# Antibody recognition of a Sel1 repeat protein

The target is a Sel1 repeat family protein from Alcanivorax profundi, possibly a single domain of it.

Target sequence: MAGAADYKKHFIVANKVAKAEGEPWIDEYRTNTKDFERGKDPSAAIAEFNYLAFDGSVASSIRLCAIYAYGVESEVNPIAGLFWCGKAYEAGYKAAESIRRELFLKHWPEYEG

The binder is an antibody Fv with heavy (HC) and light (LC) chains.

Starting design: VH: QVQLQESGPGLVAPSQSLSITCTVSGFSLTKSSVNWVRQPPGKGLEWLGMIYVAGFIAYNSALKSRLSISKDNSKSQVFLKMNSLHTDDTARYYCARLKRFRMDYWGQGTTLTVSS VL: DIVLTQSPASLSASVGETVTITCRASGNAKKRFAWYQQKQGKSPQLLVYYANYLADGVPSRFSGSGSGTQYSLKINSLQPEDFGSYYCQHVGLYPSTFGGGTKLEIK

Here is the predicted structure of the unmutated complex.
Amino acid sequence: MAGAADYKKHFIVANKVAKAEGEPWIDEYRTNTKDFERGKDPSAAIAEFNYLAFDGSVASSIRLCAIYAYGVESEVNPIAGLFWCGKAYEAGYKAAESIRRELFLKHWPEYEG
Amino acid sequence: QVQLQESGPGLVAPSQSLSITCTVSGFSLTKSSVNWVRQPPGKGLEWLGMIYVAGFIAYNSALKSRLSISKDNSKSQVFLKMNSLHTDDTARYYCARLKRFRMDYWGQGTTLTVSS
Amino acid sequence: DIVLTQSPASLSASVGETVTITCRASGNAKKRFAWYQQKQGKSPQLLVYYANYLADGVPSRFSGSGSGTQYSLKINSLQPEDFGSYYCQHVGLYPSTFGGGTKLEIK
Repeated sequence: MAGAADYKKHFIVANKVAKAEGEPWIDEYRTNTKDFERGKDPSAAIAEFNYLAFDGSVASSIRLCAIYAYGVESEVNPIAGLFWCGKAYEAGYKAAESIRRELFLKHWPEYEG
Repeated sequence: QVQLQESGPGLVAPSQSLSITCTVSGFSLTKSSVNWVRQPPGKGLEWLGMIYVAGFIAYNSALKSRLSISKDNSKSQVFLKMNSLHTDDTARYYCARLKRFRMDYWGQGTTLTVSS
Repeated sequence: DIVLTQSPASLSASVGETVTITCRASGNAKKRFAWYQQKQGKSPQLLVYYANYLADGVPSRFSGSGSGTQYSLKINSLQPEDFGSYYCQHVGLYPSTFGGGTKLEIK
């Protein structure tokens, strides 16, 4: 399907959440976003998003949810995708639930309930 | 009012183990990370480790083999354990909140003396 | 691990002077840098975080600056209550590290 276009809407939401979360997380978030989009090694930017998300940044958890679920500049990582989409959902990002379900069913179809 | 309070044994013999509890109030361990820092008498600050909001743990690499950090979010407690104590481990031990790159609230610390 | 070289180790200054304490990191610290004041027998108190943001309640005579590997704390118009020890800290993704400290004595 048009997965590339689908993931970008989640990045737009993450940007709005990052702005609301404010300084100094927003400074790191914007740097990580630039490095992710323009860097030679997007895996380093993904690591920095993980740092912010571990520290509690919802915006970064939304980014990681989409990055790992859709394999954006990374391989699809179903375990990390389920984890960060879960954190994003718990923090109020309801769209993360459908991402989680699609990811789960794609990689564990035998647990279809 | 954000507060952190360390409690520990005060005096411990060499080769024994240390267990210090940090009890927090005024914030949730699901929203802030907690660091452990020590200060030997008359010396500087030494970072020991931290437990992140998401439950991941980082340790001072030189002490990692002897340290264990854990937390209980529902009891608002963070635990520091250190094995194989030496007299060099004599210090004041602090816990401190980290949120958004701010380590803004510190406990008053608890003194550990390691002496035979 | 990023190693911090804090200088000077000790400093004497008169009330009203301006002083600067520096901290050099062995690698790019990405402005994840903090400064603390510690009075004898007391817990450290945060002065500056993320290189140049003042913590709540910190007088405006304190300021932080820096990026990359070079960071500074400046105290304008030194007051008697400013004596004590000062520490820089890198708040990294991995182990955090502190500088060796600066003891500021007021003449």

The site is largely helical and spans Glu21 to Glu28 and Glu48 to Gly56, with Phe83 and Trp84 nearby. It mixes acidic side chains with the rings of Pro24, Trp25, Tyr51 and Phe54.

Binder residues carry an HC or LC prefix, and unprefixed residues are the target's. Numbering is sequential along each chain. Each mutant is compared with the working design, the best one so far. All structures and binding effects are computed and would need testing by experiment.

## 1. HC F101D + LC G92W

HC Phe101, in CDR-H3, lies against Pro24, Trp25, Glu28, Tyr51 and Leu52, while LC Gly92 only grazes Tyr51. The mutant is predicted to bind far worse, and no reliable pose emerges. Aspartate probably suits this partly nonpolar, partly acidic patch poorly, though the bulky tryptophan may also contribute.

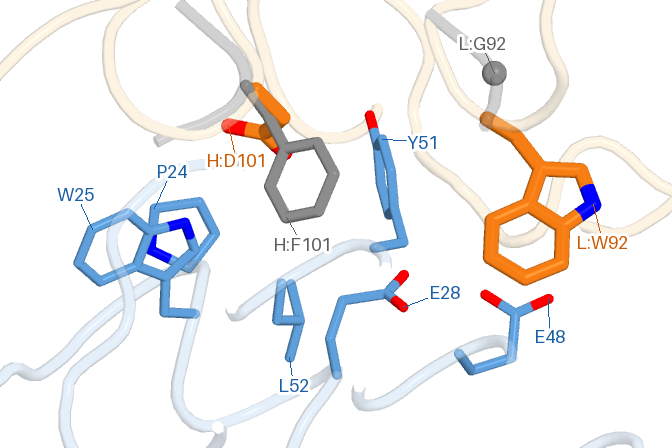
HC F101D + LC G92W overlaid on the earlier pose near Trp25 and Tyr51, with old side chains gray, new ones orange and target residues blue. Only one of the repeated predictions is pictured each time, with dashes for its possible hydrogen bonds; the text goes by what most predictions agree on, which may be fewer bonds.

## 2. HC F101W

The phenyl ring between Trp25 and Tyr51 becomes a larger indole. Predicted binding is far worse, with no dependable placement of the antibody. Since this edit stands alone, aromatic character is evidently not enough, and shape probably matters.

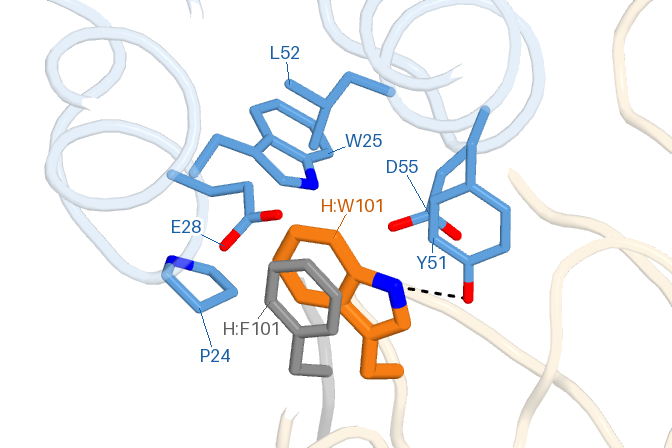
HC F101W with Pro24, Trp25, Tyr51 and Leu52.

## 3. HC R100F + LC L93W

HC Arg100 hydrogen-bonds to the Glu21 backbone and rests against Glu21, Pro24 and Trp25. LC Leu93 touches Tyr51. This pair is predicted to bind far worse and yields no trustworthy structure. Phenylalanine cannot donate the side-chain hydrogen bond, but the tryptophan's share of the loss is unknown.

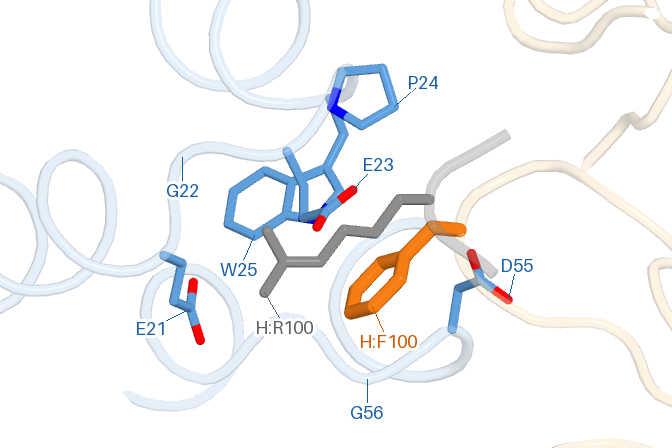
HC R100F with Glu21, Pro24 and Trp25.

## 4. HC R100M

Methionine alone replaces the arginine that reaches the Glu21 backbone. The mutant is predicted to bind far worse, and its pose is uncertain. Methionine is long and flexible but uncharged, which suggests that the position needs a positive, hydrogen-bonding tip.

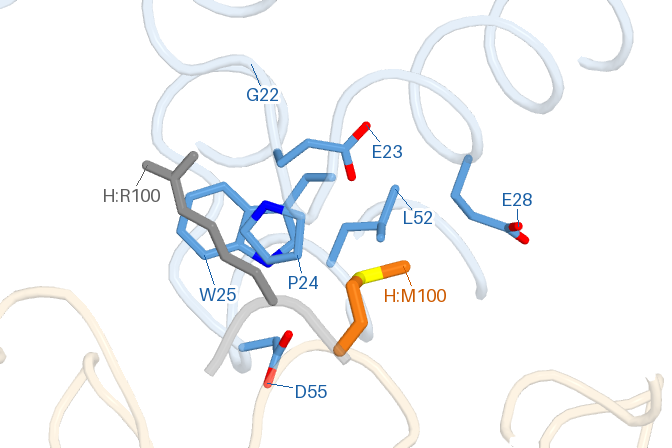
HC R100M with Pro24, Trp25 and Asp55.

## 5. HC R100K + LC L93M

The arginine contacting Glu21, Pro24 and Trp25 becomes lysine, and the leucine on Tyr51 becomes methionine. The result is predicted to bind better and becomes the working design.

HC Lys100 keeps the Glu21 hydrogen bond and the packing on Pro24 and Trp25, and its backbone bonds to Asp55. LC Met93 reaches Asn50 as well as Tyr51, while HC Val53 loses touch with Asp55. Lysine plausibly preserves the chemistry needed here, but either edit could supply the gain.

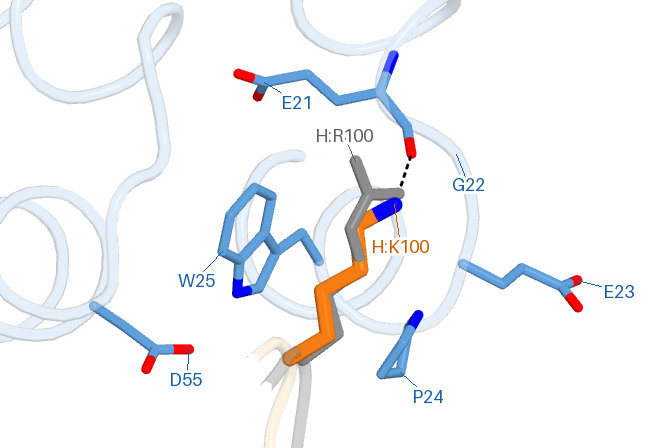
HC R100K with Glu21, Pro24, Trp25 and Asp55.

## 6. HC S33L + LC R32D

HC Ser33 now only brushes Phe54 and Asp55. LC Arg32 forms salt bridges with Glu28 and Glu48 and leans on Tyr51. Binding is predicted to be far worse, without a credible pose. An aspartate facing these glutamates would turn attraction into repulsion, and leucine may add crowding.

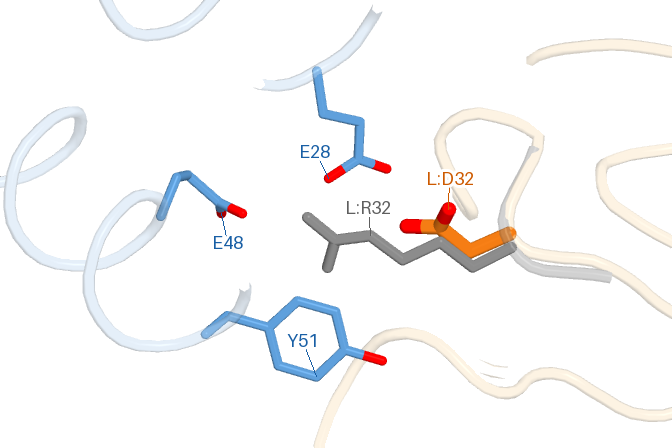
LC R32D overlaid on the earlier pose, with Glu28, Glu48 and Tyr51.

## 7. HC Y52F + HC F101W

HC Tyr52 sits against Phe54 and Asp55, and HC Phe101 occupies its patch beside Trp25. This mutant is predicted to bind worse.

HC Phe52 retains only Phe54. HC Trp101, placed this time, hydrogen-bonds to Asp55 but gives up Tyr51. LC Arg32 also leaves Tyr51, and HC Ala54 leaves Phe54. The new bond seems insufficient to offset the lost packing.

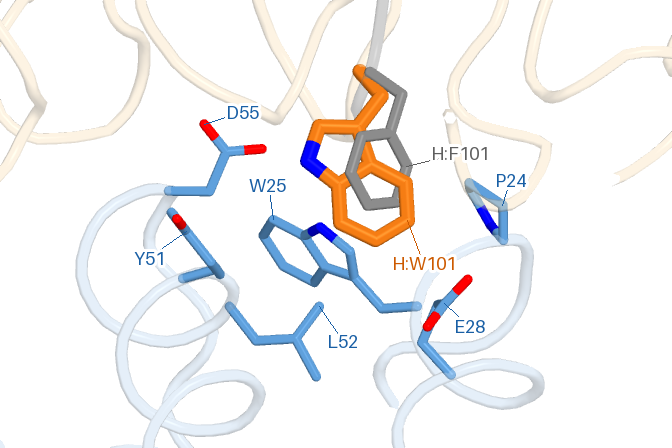
HC F101W with Trp25, Tyr51, Leu52 and Asp55.

## 8. HC F101Y + LC K30G

The contacts of HC Phe101 include Tyr51 and Leu52, and LC Lys30 forms a salt bridge with Glu48. Together the edits are predicted to bind worse.

HC Tyr101 hydrogen-bonds to Glu28 and touches Asp55, but loses Tyr51 and Leu52. LC Gly30 cannot make the salt bridge and scarcely reaches Glu28. Either loss could explain the decline.

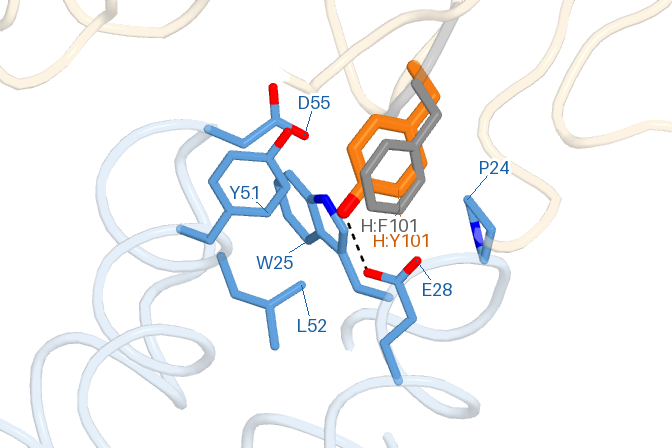
HC F101Y with Glu28, Tyr51, Leu52 and Asp55.

## 9. HC F101R

Arginine replaces the ring that contacts Pro24, Trp25, Glu28, Tyr51 and Leu52. The mutant is predicted to bind far worse.

HC Arg101 forms salt bridges with Glu28 and Asp55 but leaves Trp25 and Leu52. The LC Gly92 backbone gains a hydrogen bond to Tyr51, while LC Tyr50 loses its bond to Glu28. Charge pairing apparently cannot replace nonpolar fit here.

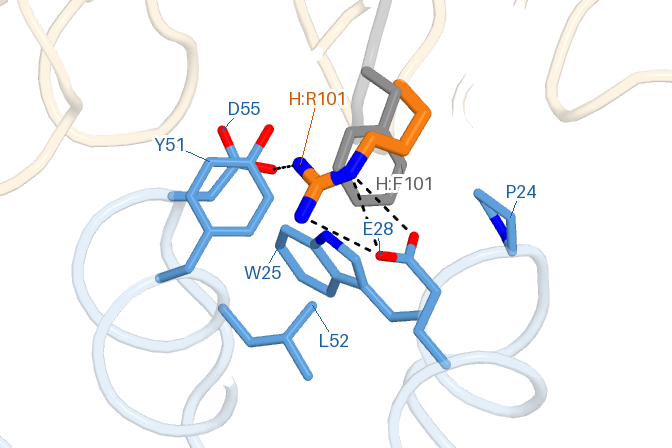
HC F101R with Trp25, Glu28, Leu52 and Asp55.

## 10. LC Y50M + LC G92R

LC Tyr50 lies on Pro24 and Glu28 and hydrogen-bonds to the latter. LC Gly92 has little contact with Tyr51. Predicted binding is worse.

LC Met50 keeps the packing without the hydrogen bond, and LC Arg92 pairs with Glu48. HC Phe101 trades Pro24 and Glu28 for Asp55, and HC Ala54 loses Phe54. These disturbances may outweigh the added salt bridge.

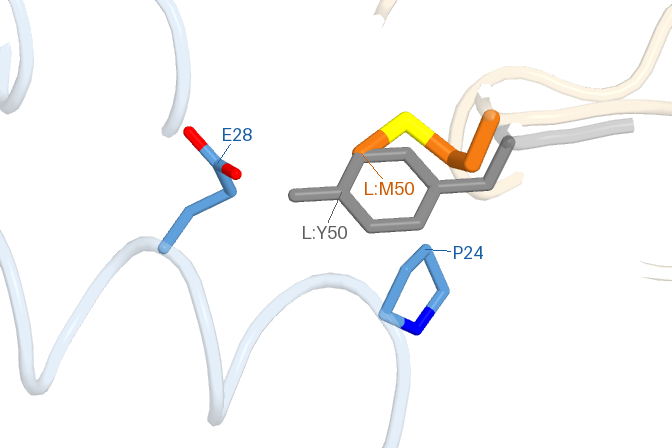
LC Y50M with Pro24 and Glu28.

## 11. HC K100R + LC G92D

HC Lys100 bonds to Glu21 and Asp55 and rests on Pro24 and Trp25, while LC Gly92 skims Tyr51. The mutant is predicted to bind worse.

HC Arg100 keeps those bonds but packs against Glu21 instead of Pro24, and HC Val53 regains Asp55. LC Asp92 hardly touches the target. The contacts offer no clear explanation, though added negative charge may be unwelcome at an acidic site.

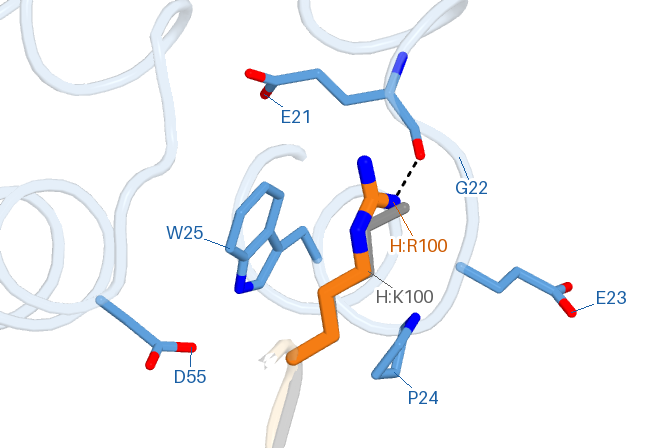
HC K100R with Glu21, Pro24, Trp25 and Asp55.

## 12. LC Y50D

Aspartate replaces the tyrosine that covers Pro24 and bonds to Glu28. On its own, this edit is predicted to make binding far worse, and the complex cannot be modelled reliably. The likely causes are loss of the ring and repulsion from Glu28.

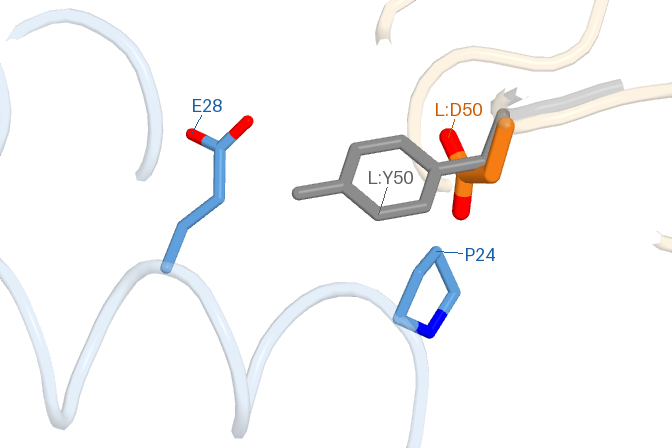
LC Y50D overlaid on the earlier pose, with Pro24 and Glu28.

## 13. LC V91Q + LC P95Q

In CDR-L3, LC Val91 makes a backbone hydrogen bond to Tyr51, and LC Pro95 has no lasting target contact. This mutant is predicted to bind far better and takes over as the working design.

LC Gln91 keeps the backbone bond, and LC Gln95 still makes no steady contact. The gains lie elsewhere: HC Ser33 bonds to Asp55, HC Tyr52 meets Tyr51, and HC Val53 bonds to Phe54 backbone to backbone. The edits may reshape the loop or adjust how the chains sit together, but their roles cannot be separated.

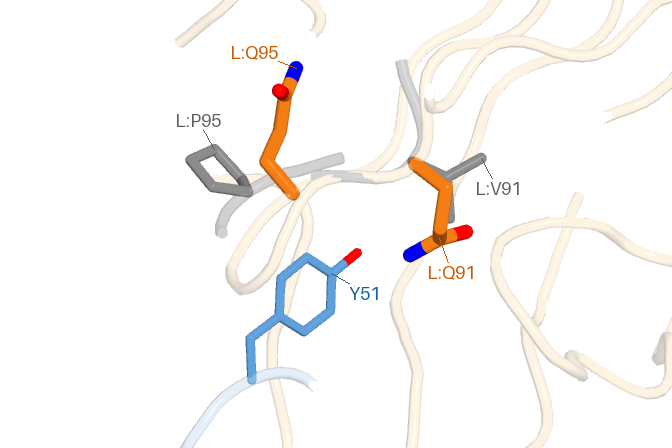
LC V91Q + LC P95Q with Tyr51.

## 14. LC M93F

LC Met93 now rests on Tyr51 and Phe54. With phenylalanine, the antibody is predicted to bind better, and the edit joins the working design.

LC Phe93 touches the same residues, while HC Lys100 loses its backbone bond to Asp55. A rigid ring probably fits these aromatic neighbours better than a flexible chain does.

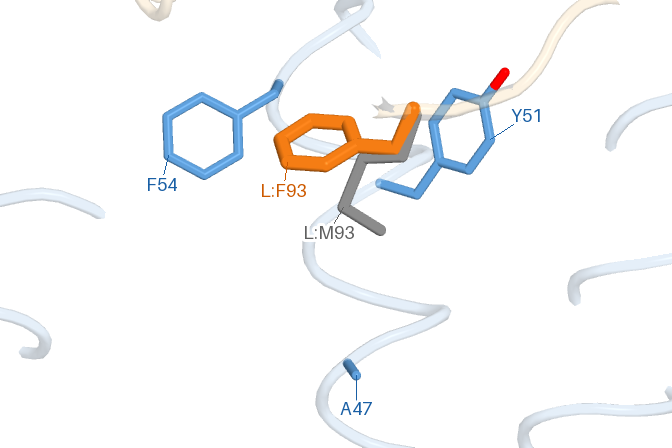
LC M93F with Ala47, Tyr51 and Phe54.

## 15. HC F56K + LC Y50I

HC Phe56 lies against Phe54, and LC Tyr50 engages Pro24 and Glu28. The pair is predicted to bind far worse.

HC Lys56 still touches Phe54, but LC Ile50 keeps only Pro24. HC Ser33 and HC Tyr52 lose Asp55, and HC Ala54 loses Phe83. Removing aromatic rings from both chains seems to loosen the wider interface.

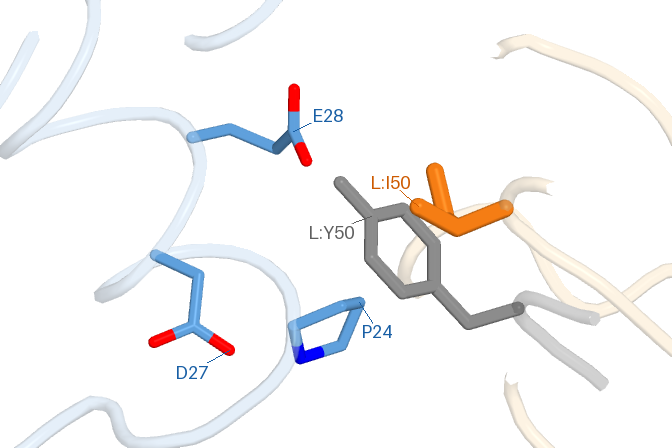
LC Y50I with Pro24, Asp27 and Glu28.

## 16. LC Y53R + LC G92R

LC Tyr53 packs against Glu23 and Pro24 and hydrogen-bonds to Asp27. The LC Gly92 backbone now bonds to Tyr51. The mutant is predicted to bind worse.

LC Arg53 forms salt bridges with Glu23 and Asp27, and LC Arg92 with Glu48. However, LC Tyr94 replaces LC Phe93 against Tyr51 and Phe54, and the backbone bonds from LC positions 91 and 92 to Tyr51 disappear. Rearrangement of CDR-L3 probably costs more than the charges gain.

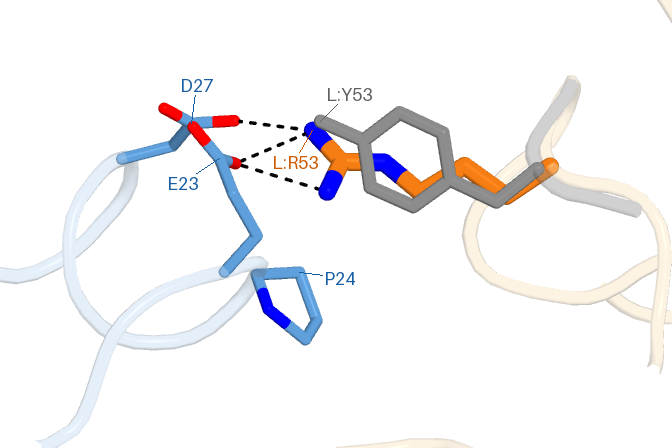
LC Y53R with Glu23, Pro24 and Asp27.

## What the target asks of a binder

The best design comes from mutant 14 and carries HC R100K with LC V91Q + L93F + P95Q. It is predicted to bind far better than the start, with a confidently modelled interface.

Final design: VH: QVQLQESGPGLVAPSQSLSITCTVSGFSLTKSSVNWVRQPPGKGLEWLGMIYVAGFIAYNSALKSRLSISKDNSKSQVFLKMNSLHTDDTARYYCARLKKFRMDYWGQGTTLTVSS VL: DIVLTQSPASLSASVGETVTITCRASGNAKKRFAWYQQKQGKSPQLLVYYANYLADGVPSRFSGSGSGTQYSLKINSLQPEDFGSYYCQHQGFYQSTFGGGTKLEIK

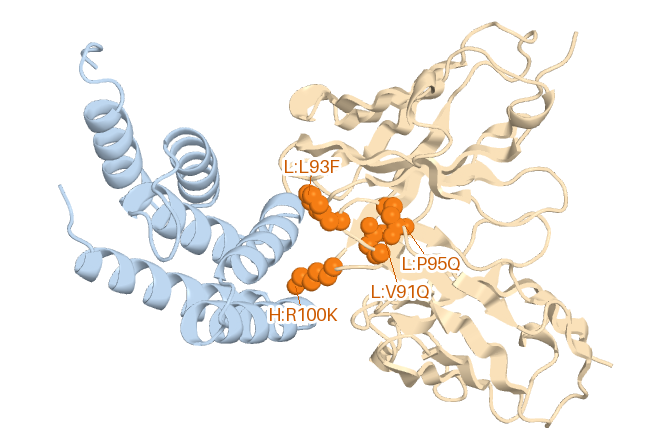
The final complex, with the target pale blue, the binder pale orange and side chains that differ from the start as orange spheres.

The predictions favor phenylalanine at HC 101, against Pro24, Trp25, Tyr51 and Leu52, and a positive hydrogen-bond donor at HC 100 for the Glu21 backbone. Around Tyr51 and Phe54, they favor the aromatic rings of LC Phe93, HC Tyr52 and HC Phe56, supported by backbone bonds from HC Val53, HC Ala54 and CDR-L3. Glutamines at LC 91 and 95 help as a pair, apparently indirectly.

The favored design meets the acidic residues with LC Lys30 and LC Arg32 for salt bridges, and with LC Tyr50, LC Tyr53 and HC Ser33 for hydrogen bonds. Several of these positions change only in paired edits, so their individual importance is less certain.

The predictions argue against new acidic side chains, replacing HC Phe101 or LC Tyr50, and adding salt bridges at the expense of packing. LC Gly92 also seems best kept, although it is never edited alone.